# Reading a minibinder's interface with a DUF177 protein

The starting design is a 64-residue minibinder whose three helices lie against a DUF177 domain-containing protein from Eubacteriales, or possibly one domain of it.

Target sequence: MKFDLNTLKREEHNKVTLDFHVNLDSINYYGDIFKVKKPVKVLGELYSVGEKIFLTCRLETELEVTCGRCLNFFLHSLKTSINVELVEEEILIQEDDSDDIIVCNDNILDFDKIIKEQITTSIPMRVLCNEACKGLCKTCGLDLNSESCQCNMKNNDIDHDIDPRLAKLKELFQQD

Starting design: NDLVEAIIEELRRALRLNDFPRFIELIRYVRELAALDPERGDELFPYFEKYHKKFFKRLRRRRQ

Predicted starting complex, target first:
């Protein structure tokens, strides 16, 4: 769904009310694919003040995401907000504490793209399927919520029993 | 804690250099580490949250 921002710049009525749903199949969460289980509800407004254009809205949806402890998929309700100025080109002041902006090429707002990006960044790094989630065994990677393992039983060399994923992370970072 | 410190330095470096592909790769490593070693994940989270917020602001400004 695309919107020509020039229509706001030329008209005496300088506000558009946003009350719609966006159908998305999935979110690319930094390489992981999370299914969108409900249409994304969008409530807010797009408005101009002088030559500046602003987008303020709330987003609500439900995603199938991975648990930050056991990595199983579960359903997560997501509510997030967009509060940004829309600009055609970025002005050259690059301060991390400046107001949020989105650059819109040719003054075209692509709602689907902006909504996907807001949802992606709004998913907490660690969302748990259950507050009591036991997670994965460091050694074998077994899901401790459904099974138990004996990986900490007596053995002579613990390092050769570490989960390959954890061993890879240690190799990538601890050699330096 | 050496692993945690190394990842924090890599996140900081990637953010300082505006190396977005590397930062995204590090996000995946942080998430995997946090699942496999929750204690180390807890140590990383405060730094990750700060750097991720800055990363997203810069990502939005890069867009055309």
């Amino acid at each position: 769904m695309k919107f020509d921002l020039n229509t706001l710049k030329r008209e005496e009525h300088n506000k558009v009310t946003l009350d719609f749903h966006v159908n998305l199949d999935s979110i690319n969460y930094y390489g992981d694919i999370f299914k969108v289980k409900k249409p994304v509800k969008v409530l807010g407004e797009l408005y101009s003040v002088g030559e500046k254009i602003f987008l303020t809205c709330r987003l609500e949806t439900e995603l199938e995401v991975t648990c930050g402890r056991c990595l199983n998929f579960f359903l997560h309700s997501l509510k997030t907000s967009i509060n940004v100025e829309l600009v055609e080109e970025e002005i050259l002041i690059q301060e991390d504490d400046s107001d949020d902006i989105i650059v819109c090429n040719d003054n075209i707002l692509d709602f689907d793209k902006i909504i996907k990006e807001q949802i992606t960044t709004s998913i907490p790094m660690r969302v748990l399927c259950n507050e009591a989630c036991k997670g994965l065994c460091k050694t074998c990677g077994l899901d401790l919520n459904s099974e138990s393992c004996q990986c900490n039983m007596k053995n002579n060399d613990i390092d050769h029993d570490i989960d390959p994923r954890l061993a890879k992370l240690k190799e990538l970072f601890q050699q330096d | 804690n050496d692993l945690v410190e190394a990842i924090i330095e890599e996140l900081r470096r990637a953010l300082r250099l505006n190396d977005f592909p590397r930062f995204i790769e590090l996000i995946r490593y942080v998430r995997e580490l946090a699942a496999l070693d929750p204690e180390r994940g807890d140590e990383l989270f405060p730094y990750f949250e700060k750097y991720h917020k800055k990363f997203f602001k810069r990502l939005r400004r890069r867009r055309q």

Helix 1 and part of helix 2 gather around the target's Leu169 and Phe173. Helix 2 also reaches target Tyr30 and Asp32, and its end rests on target Leu71 and Leu166. Helix 3 runs past target Met125 and Thr121 to an acidic target loop spanning Glu95 to Asp100.

Every structure here, and every gain, loss or lack of change, is estimated by computation rather than measured. Each mutant is built on and compared with the template, the best design so far.

## The acidic loop and the surface around target Met125

A35T+R61Y is predicted to be harmful. Binder Arg61 hydrogen-bonds to target Ser98 and the backbone of Glu95 and Asp99, whereas tyrosine only lies against target Ile93 and Ile101. Binder Thr35 keeps alanine's contact with target Leu71 but loses Arg69. Removing a positive charge beside an acidic loop is a plausible cost, although either edit could be responsible.

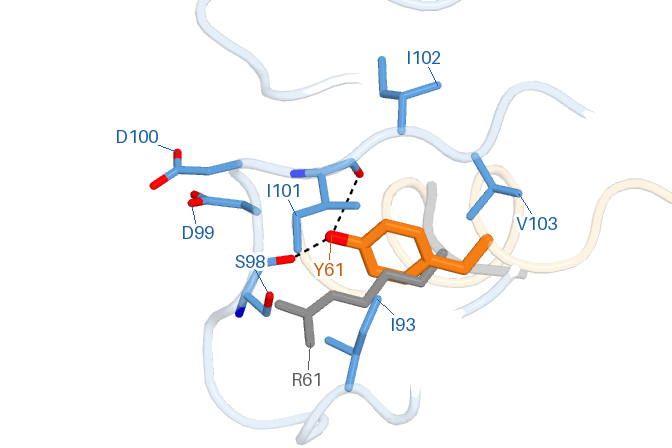
R61Y is shown with the old side chain in gray, the new one in orange, and target residues including Ile93, Ser98, Asp99 and Ile101 in blue. Throughout, dashed lines are the polar contacts of just the one model drawn; a bond that most other predictions lack is treated as absent in the text.

With I27L+F48I, the binder is predicted to bind more weakly. Binder residue 27 shifts from target Tyr30 to Met125, while residue 48 stays on that methionine. Both positions remain hydrophobic, so the difference may lie in shape, such as losing a ring that fits well against methionine.

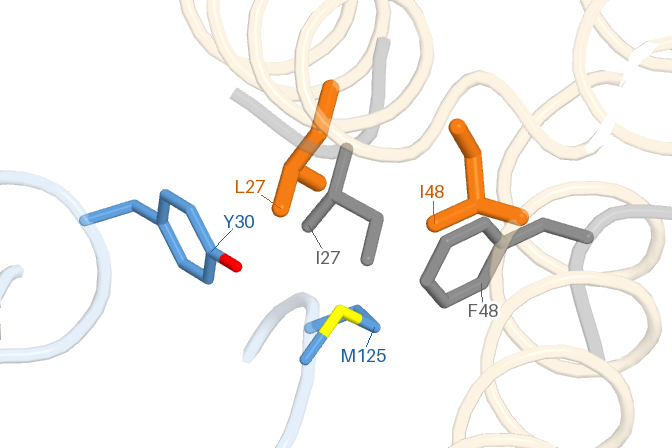
I27L and F48I appear beside target Tyr30 and Met125.

## The end of helix 2 and nearby target arginines

The mutant D2A+I7V+L36F is less likely to bind, by the model. Binder residue 2 has no lasting contact in either form, and Val7 still meets target Phe173. Binder Leu36 nestles among target Leu136, Asp163, Arg165 and Leu166. Phenylalanine retains only Arg165 of these, while adding a backbone hydrogen bond to target Lys138, which suggests that the ring fits poorly.

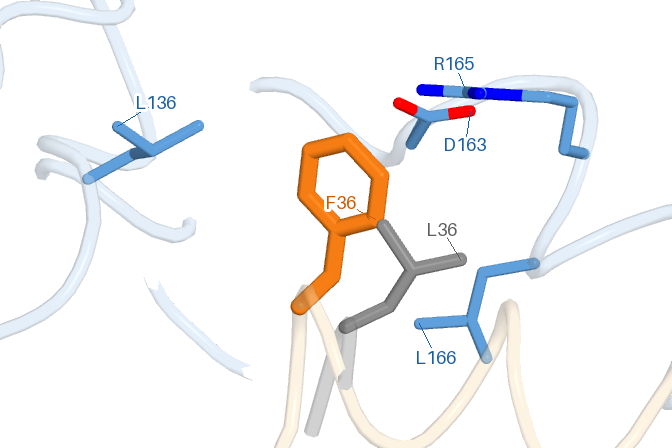
L36F is drawn with target Leu136, Asp163, Arg165 and Leu166.

For E32A+D42E, the predicted effect is negative. Binder Glu32 lies along target Arg165 and Leu169, and alanine reaches neither. Binder Glu42 preserves aspartate's salt bridge to target Arg126, but binder Arg31 loses its bridge to target Asp32. Charged side chains also supply packing surface, and that may be what is missed at position 32.

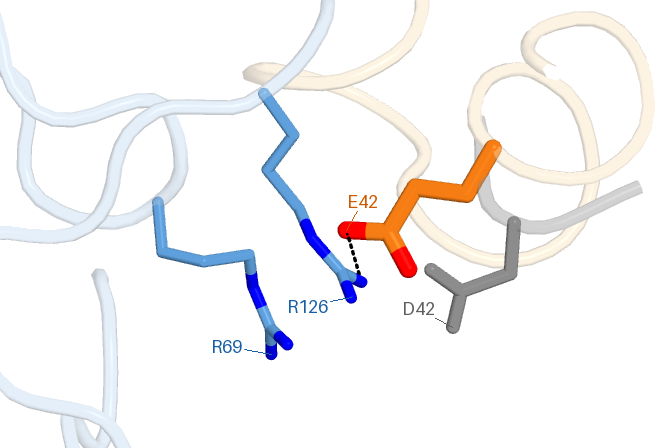
D42E is shown with target Arg69 and Arg126.

## The binder's C-terminal end and the face of helix 2

K57S+R61Q is predicted to be severely damaging. In the template, binder Lys57 and Arg61 both donate hydrogen bonds to the target's acidic loop. The mutant cannot be placed reliably on the target, so its contacts are unknown. Shorter, neutral side chains probably lack both the reach and the attraction that this loop calls for.

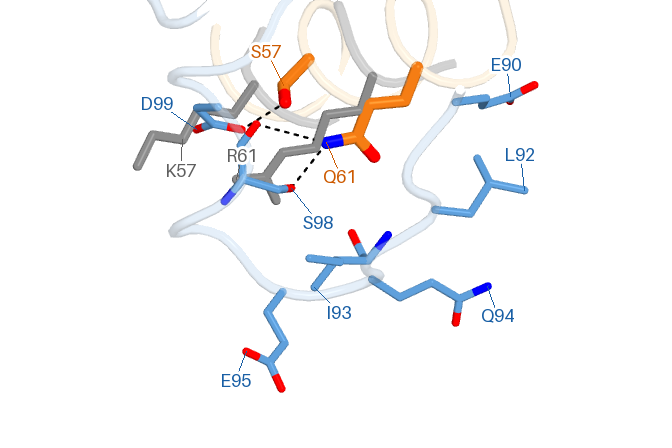
K57S and R61Q appear with target residues including Glu90, Glu95, Ser98 and Asp99.

D2N+L33M+R62P makes binding far less likely, by the model. Beforehand, binder Leu33 rests on target Leu169, binder Arg62 grazes target Glu90, and binder Asp2 has no stable partner. Afterward, no dependable arrangement emerges. Proline might distort the backbone just beyond helix 3, but the contacts do not settle the cause.

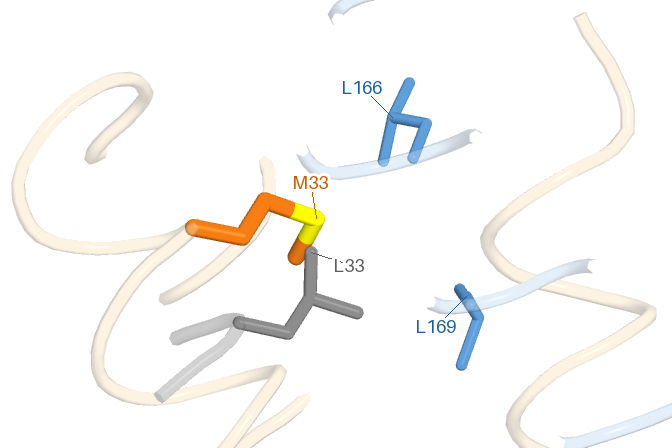
L33M is shown beside target Leu166 and Leu169.

V30I+L36W+R63Y is predicted to weaken binding. Binder Ile30 gains a contact with target Met125. Binder Trp36 keeps target Arg165 but trades Leu136, Asp163 and Leu166 for Lys138 and Gly141. At binder position 63, tyrosine gives up the salt bridge to target Glu117. The lost hydrophobic packing and charge pairing may outweigh the gain.

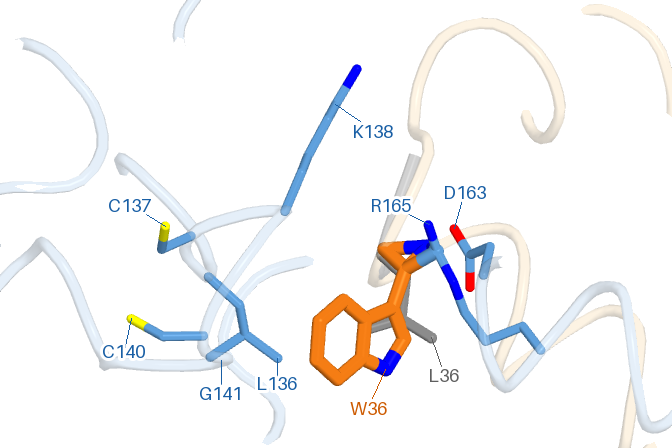
L36W is drawn among target residues including Leu136, Lys138, Gly141 and Arg165.

## The patches around target Thr121, Leu71 and Leu166

The predicted effect of R22K+R28G+F56W is negative. Binder Trp56 sits on target Thr121 as phenylalanine does, while the arginine edits remove glancing contacts with target Phe173, Tyr30 and Gly31. Binder His52 also switches its hydrogen bond from target Tyr30 to target Tyr29. Glycine tends to destabilize helices, so some of the cost may arise within helix 2.

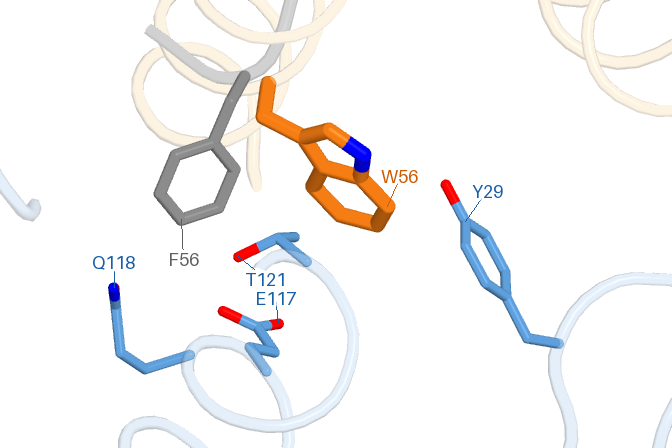
F56W appears with target Tyr29, Glu117, Gln118 and Thr121.

A35L+L36I is predicted to bind more tightly, and it becomes the template. Binder Leu35 offers a larger hydrophobic surface to the same partners, target Arg69 and Leu71. Binder Ile36 keeps target Asp163 and Leu166, releases Leu136 and Arg165, and adds a backbone hydrogen bond to target Lys138. Phenylalanine at 36 makes that bond too, so the bond alone is an unlikely explanation. A closer fit of the pair may help, as may new packing of binder Phe20 and Phe23 on target Tyr30 and Met125, respectively.

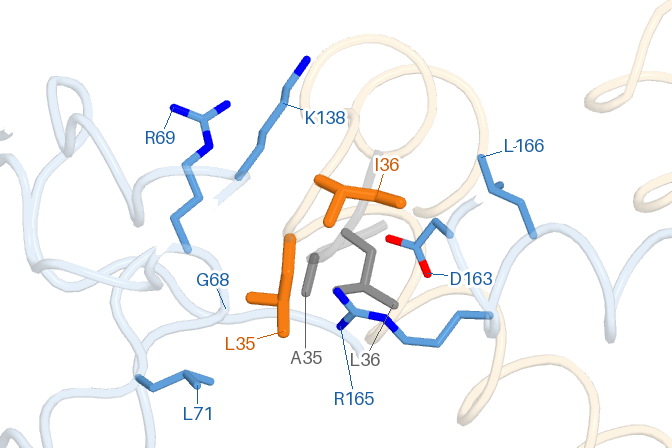
A35L and L36I are shown with target residues including Arg69, Leu71, Lys138 and Leu166.

On this template, I24S+F48L+F56L is predicted to be harmful. Binder Ser24 still meets target Tyr30, and binder Leu48 settles against target Met125, which phenylalanine now only skims. Binder Leu56 keeps target Thr121 but loses Glu117 and Gln118. The recently gained contacts of binder Phe20 and Phe23 vanish, so shrinking these side chains together may loosen the surrounding packing.

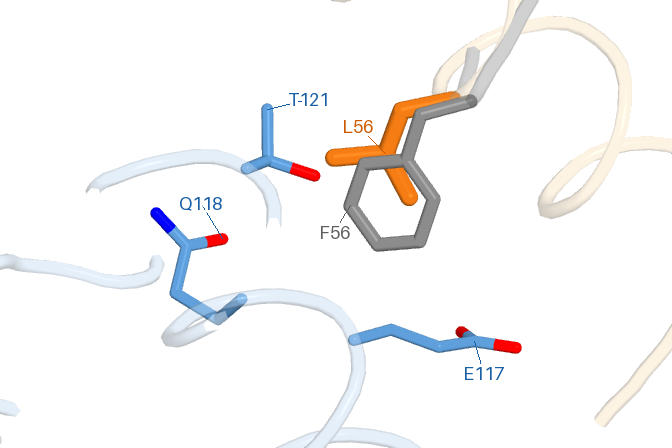
F56L is drawn beside target Glu117, Gln118 and Thr121.

Y29F+I36V is predicted to be tolerated, with little change either way, and is not carried forward. Binder Phe29 keeps target Leu169 and adds Phe173. Binder Val36 loses target Asp163 but retains Leu166 and the backbone bond to Lys138. A compact, branched side chain appears sufficient at 36, though the edits could offset each other.

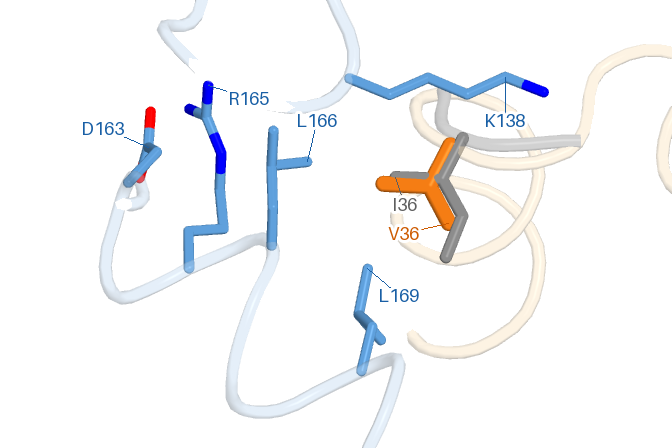
I36V appears with target Lys138, Asp163, Arg165, Leu166 and Leu169.

## The edges of the interface

L3T+R22E+R62M lowers the modelled likelihood of binding. Binder Leu3 and Arg22 brush the target helix carrying Leu166, Leu169 and Leu172, and their replacements make no lasting contact. In this template, binder Arg62 forms a salt bridge with target Glu90. Methionine cannot, which is the most visible loss, though not necessarily the decisive one.

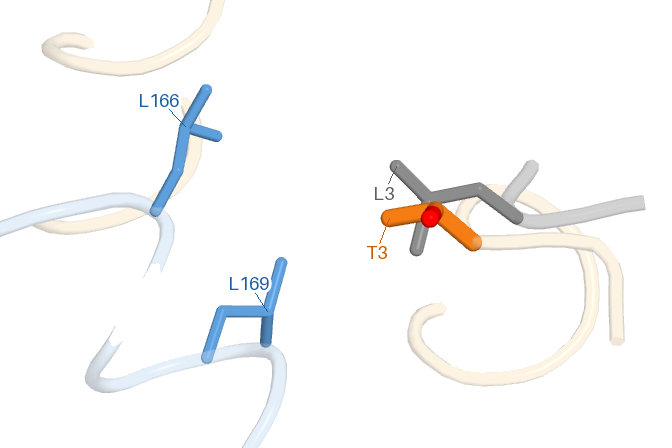
L3T is shown near target Leu166 and Leu169.

## Helix 3 along target Glu117 and Thr121

I24S+H52A+F56L is predicted to be advantageous, and all three edits join the template. Binder His52 hydrogen-bonds to target Tyr29 and presses against it, Thr121 and Met125, whereas alanine only grazes target Tyr30 and Thr121. Binder Leu56 holds target Glu117 and Thr121 but not Gln118. Binder Ser24 stays on target Tyr30, now joined by binder Phe23 and Ile27.

Compare I24S+F48L+F56L, made on the same template with the opposite outcome. The difference lies in trimming binder His52, keeping binder Phe48, or both. One reading is that a small residue at 52 lets its neighbors settle around target Tyr30.

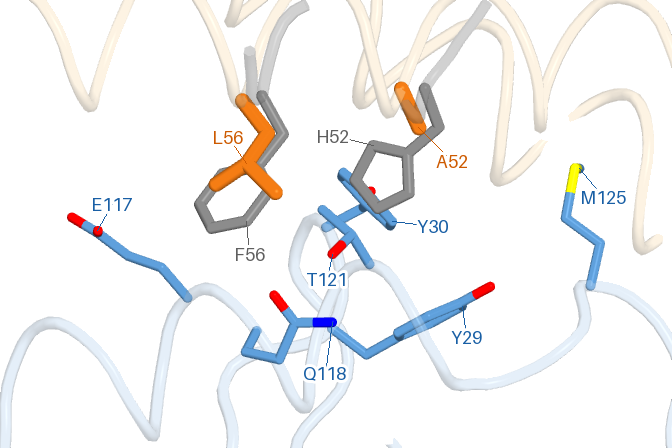
H52A and F56L are drawn with target residues including Tyr29, Tyr30, Glu117 and Thr121.

The mutant D2S+A34L+L59Y is predicted to bind more weakly. Binder residue 2 remains without a partner, and binder Leu34 makes fuller contact with target Arg126. Binder Tyr59 adds hydrogen bonds to target Lys113 and Glu117, where leucine simply rests on the glutamate. However, binder Pro38 loses its backbone bond to target Arg126, and binder Leu35 leaves target Gly68. Added bulk may disturb existing interactions, but the contacts give no clear explanation.

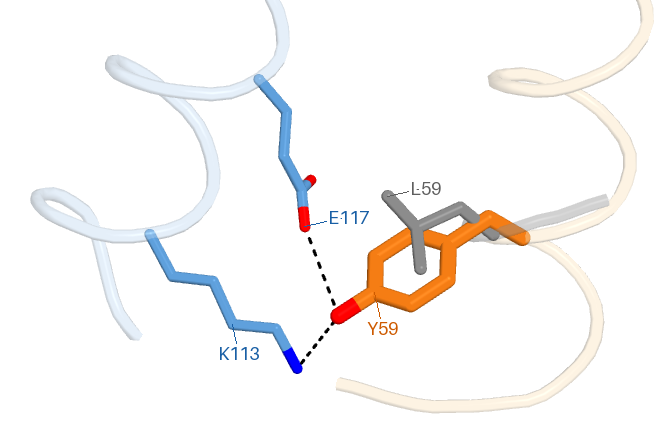
L59Y appears beside target Lys113 and Glu117.

For L3F+R60W, the predicted effect is about neutral, and the template stays. Binder residue 3 moves from target Lys170 to Phe173. Binder Trp60 keeps arginine's contact with target Ile102 and its backbone pairing with Val103, spreads onto target Val84, Ile114 and Gln118, and hydrogen-bonds to Glu117 instead of Gln118. There is apparently room for a large ring, yet the broader contact brings this mutant no predicted gain.

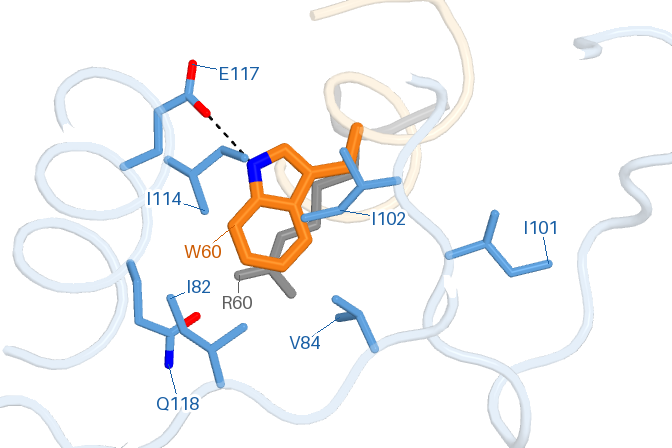
R60W is shown among target residues including Val84, Ile102, Ile114, Glu117 and Gln118.

R22F+R60L+R61D is predicted to be very harmful. In the template, binder Arg60 hydrogen-bonds to target Gln118, binder Arg61 lies on target Ile101, and binder Arg22 skims target Leu172 and Phe173. The mutant's position is too uncertain for its contacts to be read. Removing positive charges and placing aspartate near the acidic loop plausibly turns attraction into repulsion.

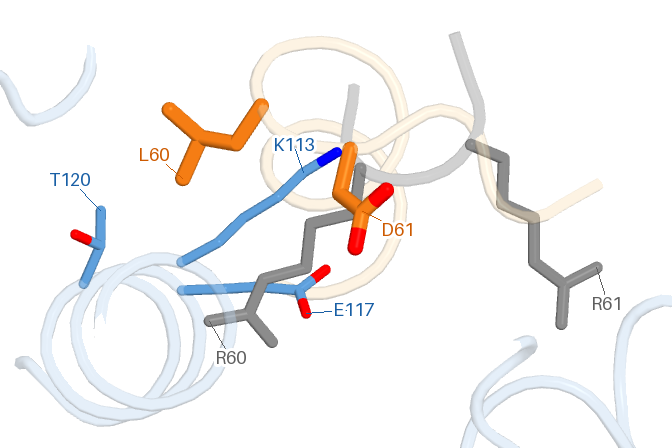
R60L and R61D are shown with target Lys113, Glu117 and Thr120, with the old binder superimposed on the new pose.

## The middle of helix 2

By the model, D2P+Y29F+R31Q is less likely to bind. Binder residue 2 again has no stable contact, and binder Phe29 stays on target Leu169. Binder Gln31 keeps the hydrogen bond to the backbone of target Met125, but loses arginine's salt bridge to target Asp32 and its packing on target Tyr29. Since Y29F also appears in a tolerated mutant, R31Q is the likelier cause, though it is not tested alone.

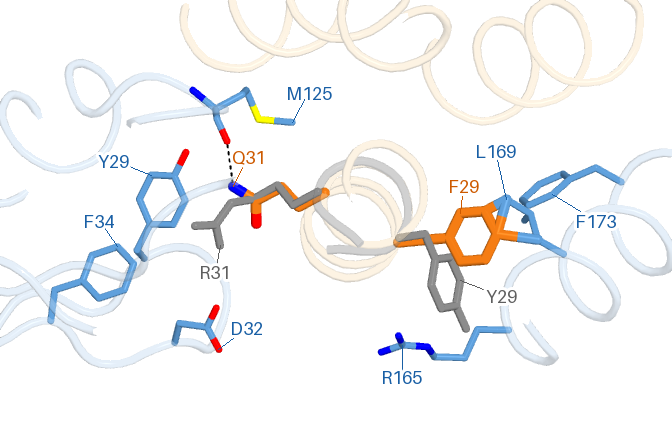
Y29F and R31Q appear with target residues including Tyr29, Asp32, Met125 and Leu169.

## The interface as a whole

The best design carries I24S+A35L+L36I+H52A+F56L. By the model, it is far more likely to bind than the starting design, and its interface is predicted with confidence.

Final design: NDLVEAIIEELRRALRLNDFPRFSELIRYVRELALIDPERGDELFPYFEKYAKKFLKRLRRRRQ

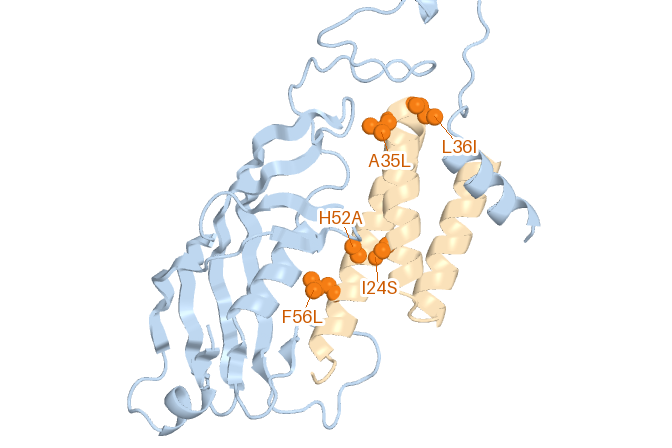
The whole final complex shows the target in pale blue and the binder in pale orange, with side chains that differ from the start as orange spheres.

Because every mutant combines edits, the preferences at single positions are inferences. The predictions favor a binder that covers the target's exposed hydrophobic side chains: binder Ala6, Ile7 and Leu26 on target Phe173, binder Phe20, Phe23 and Ile27 on target Tyr30, and binder Phe45 and Phe48 on target Met125. At the end of helix 2, they favor leucine at 35 with isoleucine or valine at 36. They also favor alanine at 52 together with serine at 24 and leucine at 56.

Around that packing, the predictions favor complementary charges: binder Arg31 against target Asp32, an acidic residue at binder position 42 against target Arg126, and long, positive side chains at binder positions 57 and 61 beside the acidic loop. Binder position 60 appears to accept arginine or tryptophan. The predictions disfavor aromatic bulk at 36, glycine within helix 2 and proline just after helix 3. The strongest predicted losses all involve removing positive charge from the binder's C-terminal end, and every mutant that replaces binder Arg61 fares worse.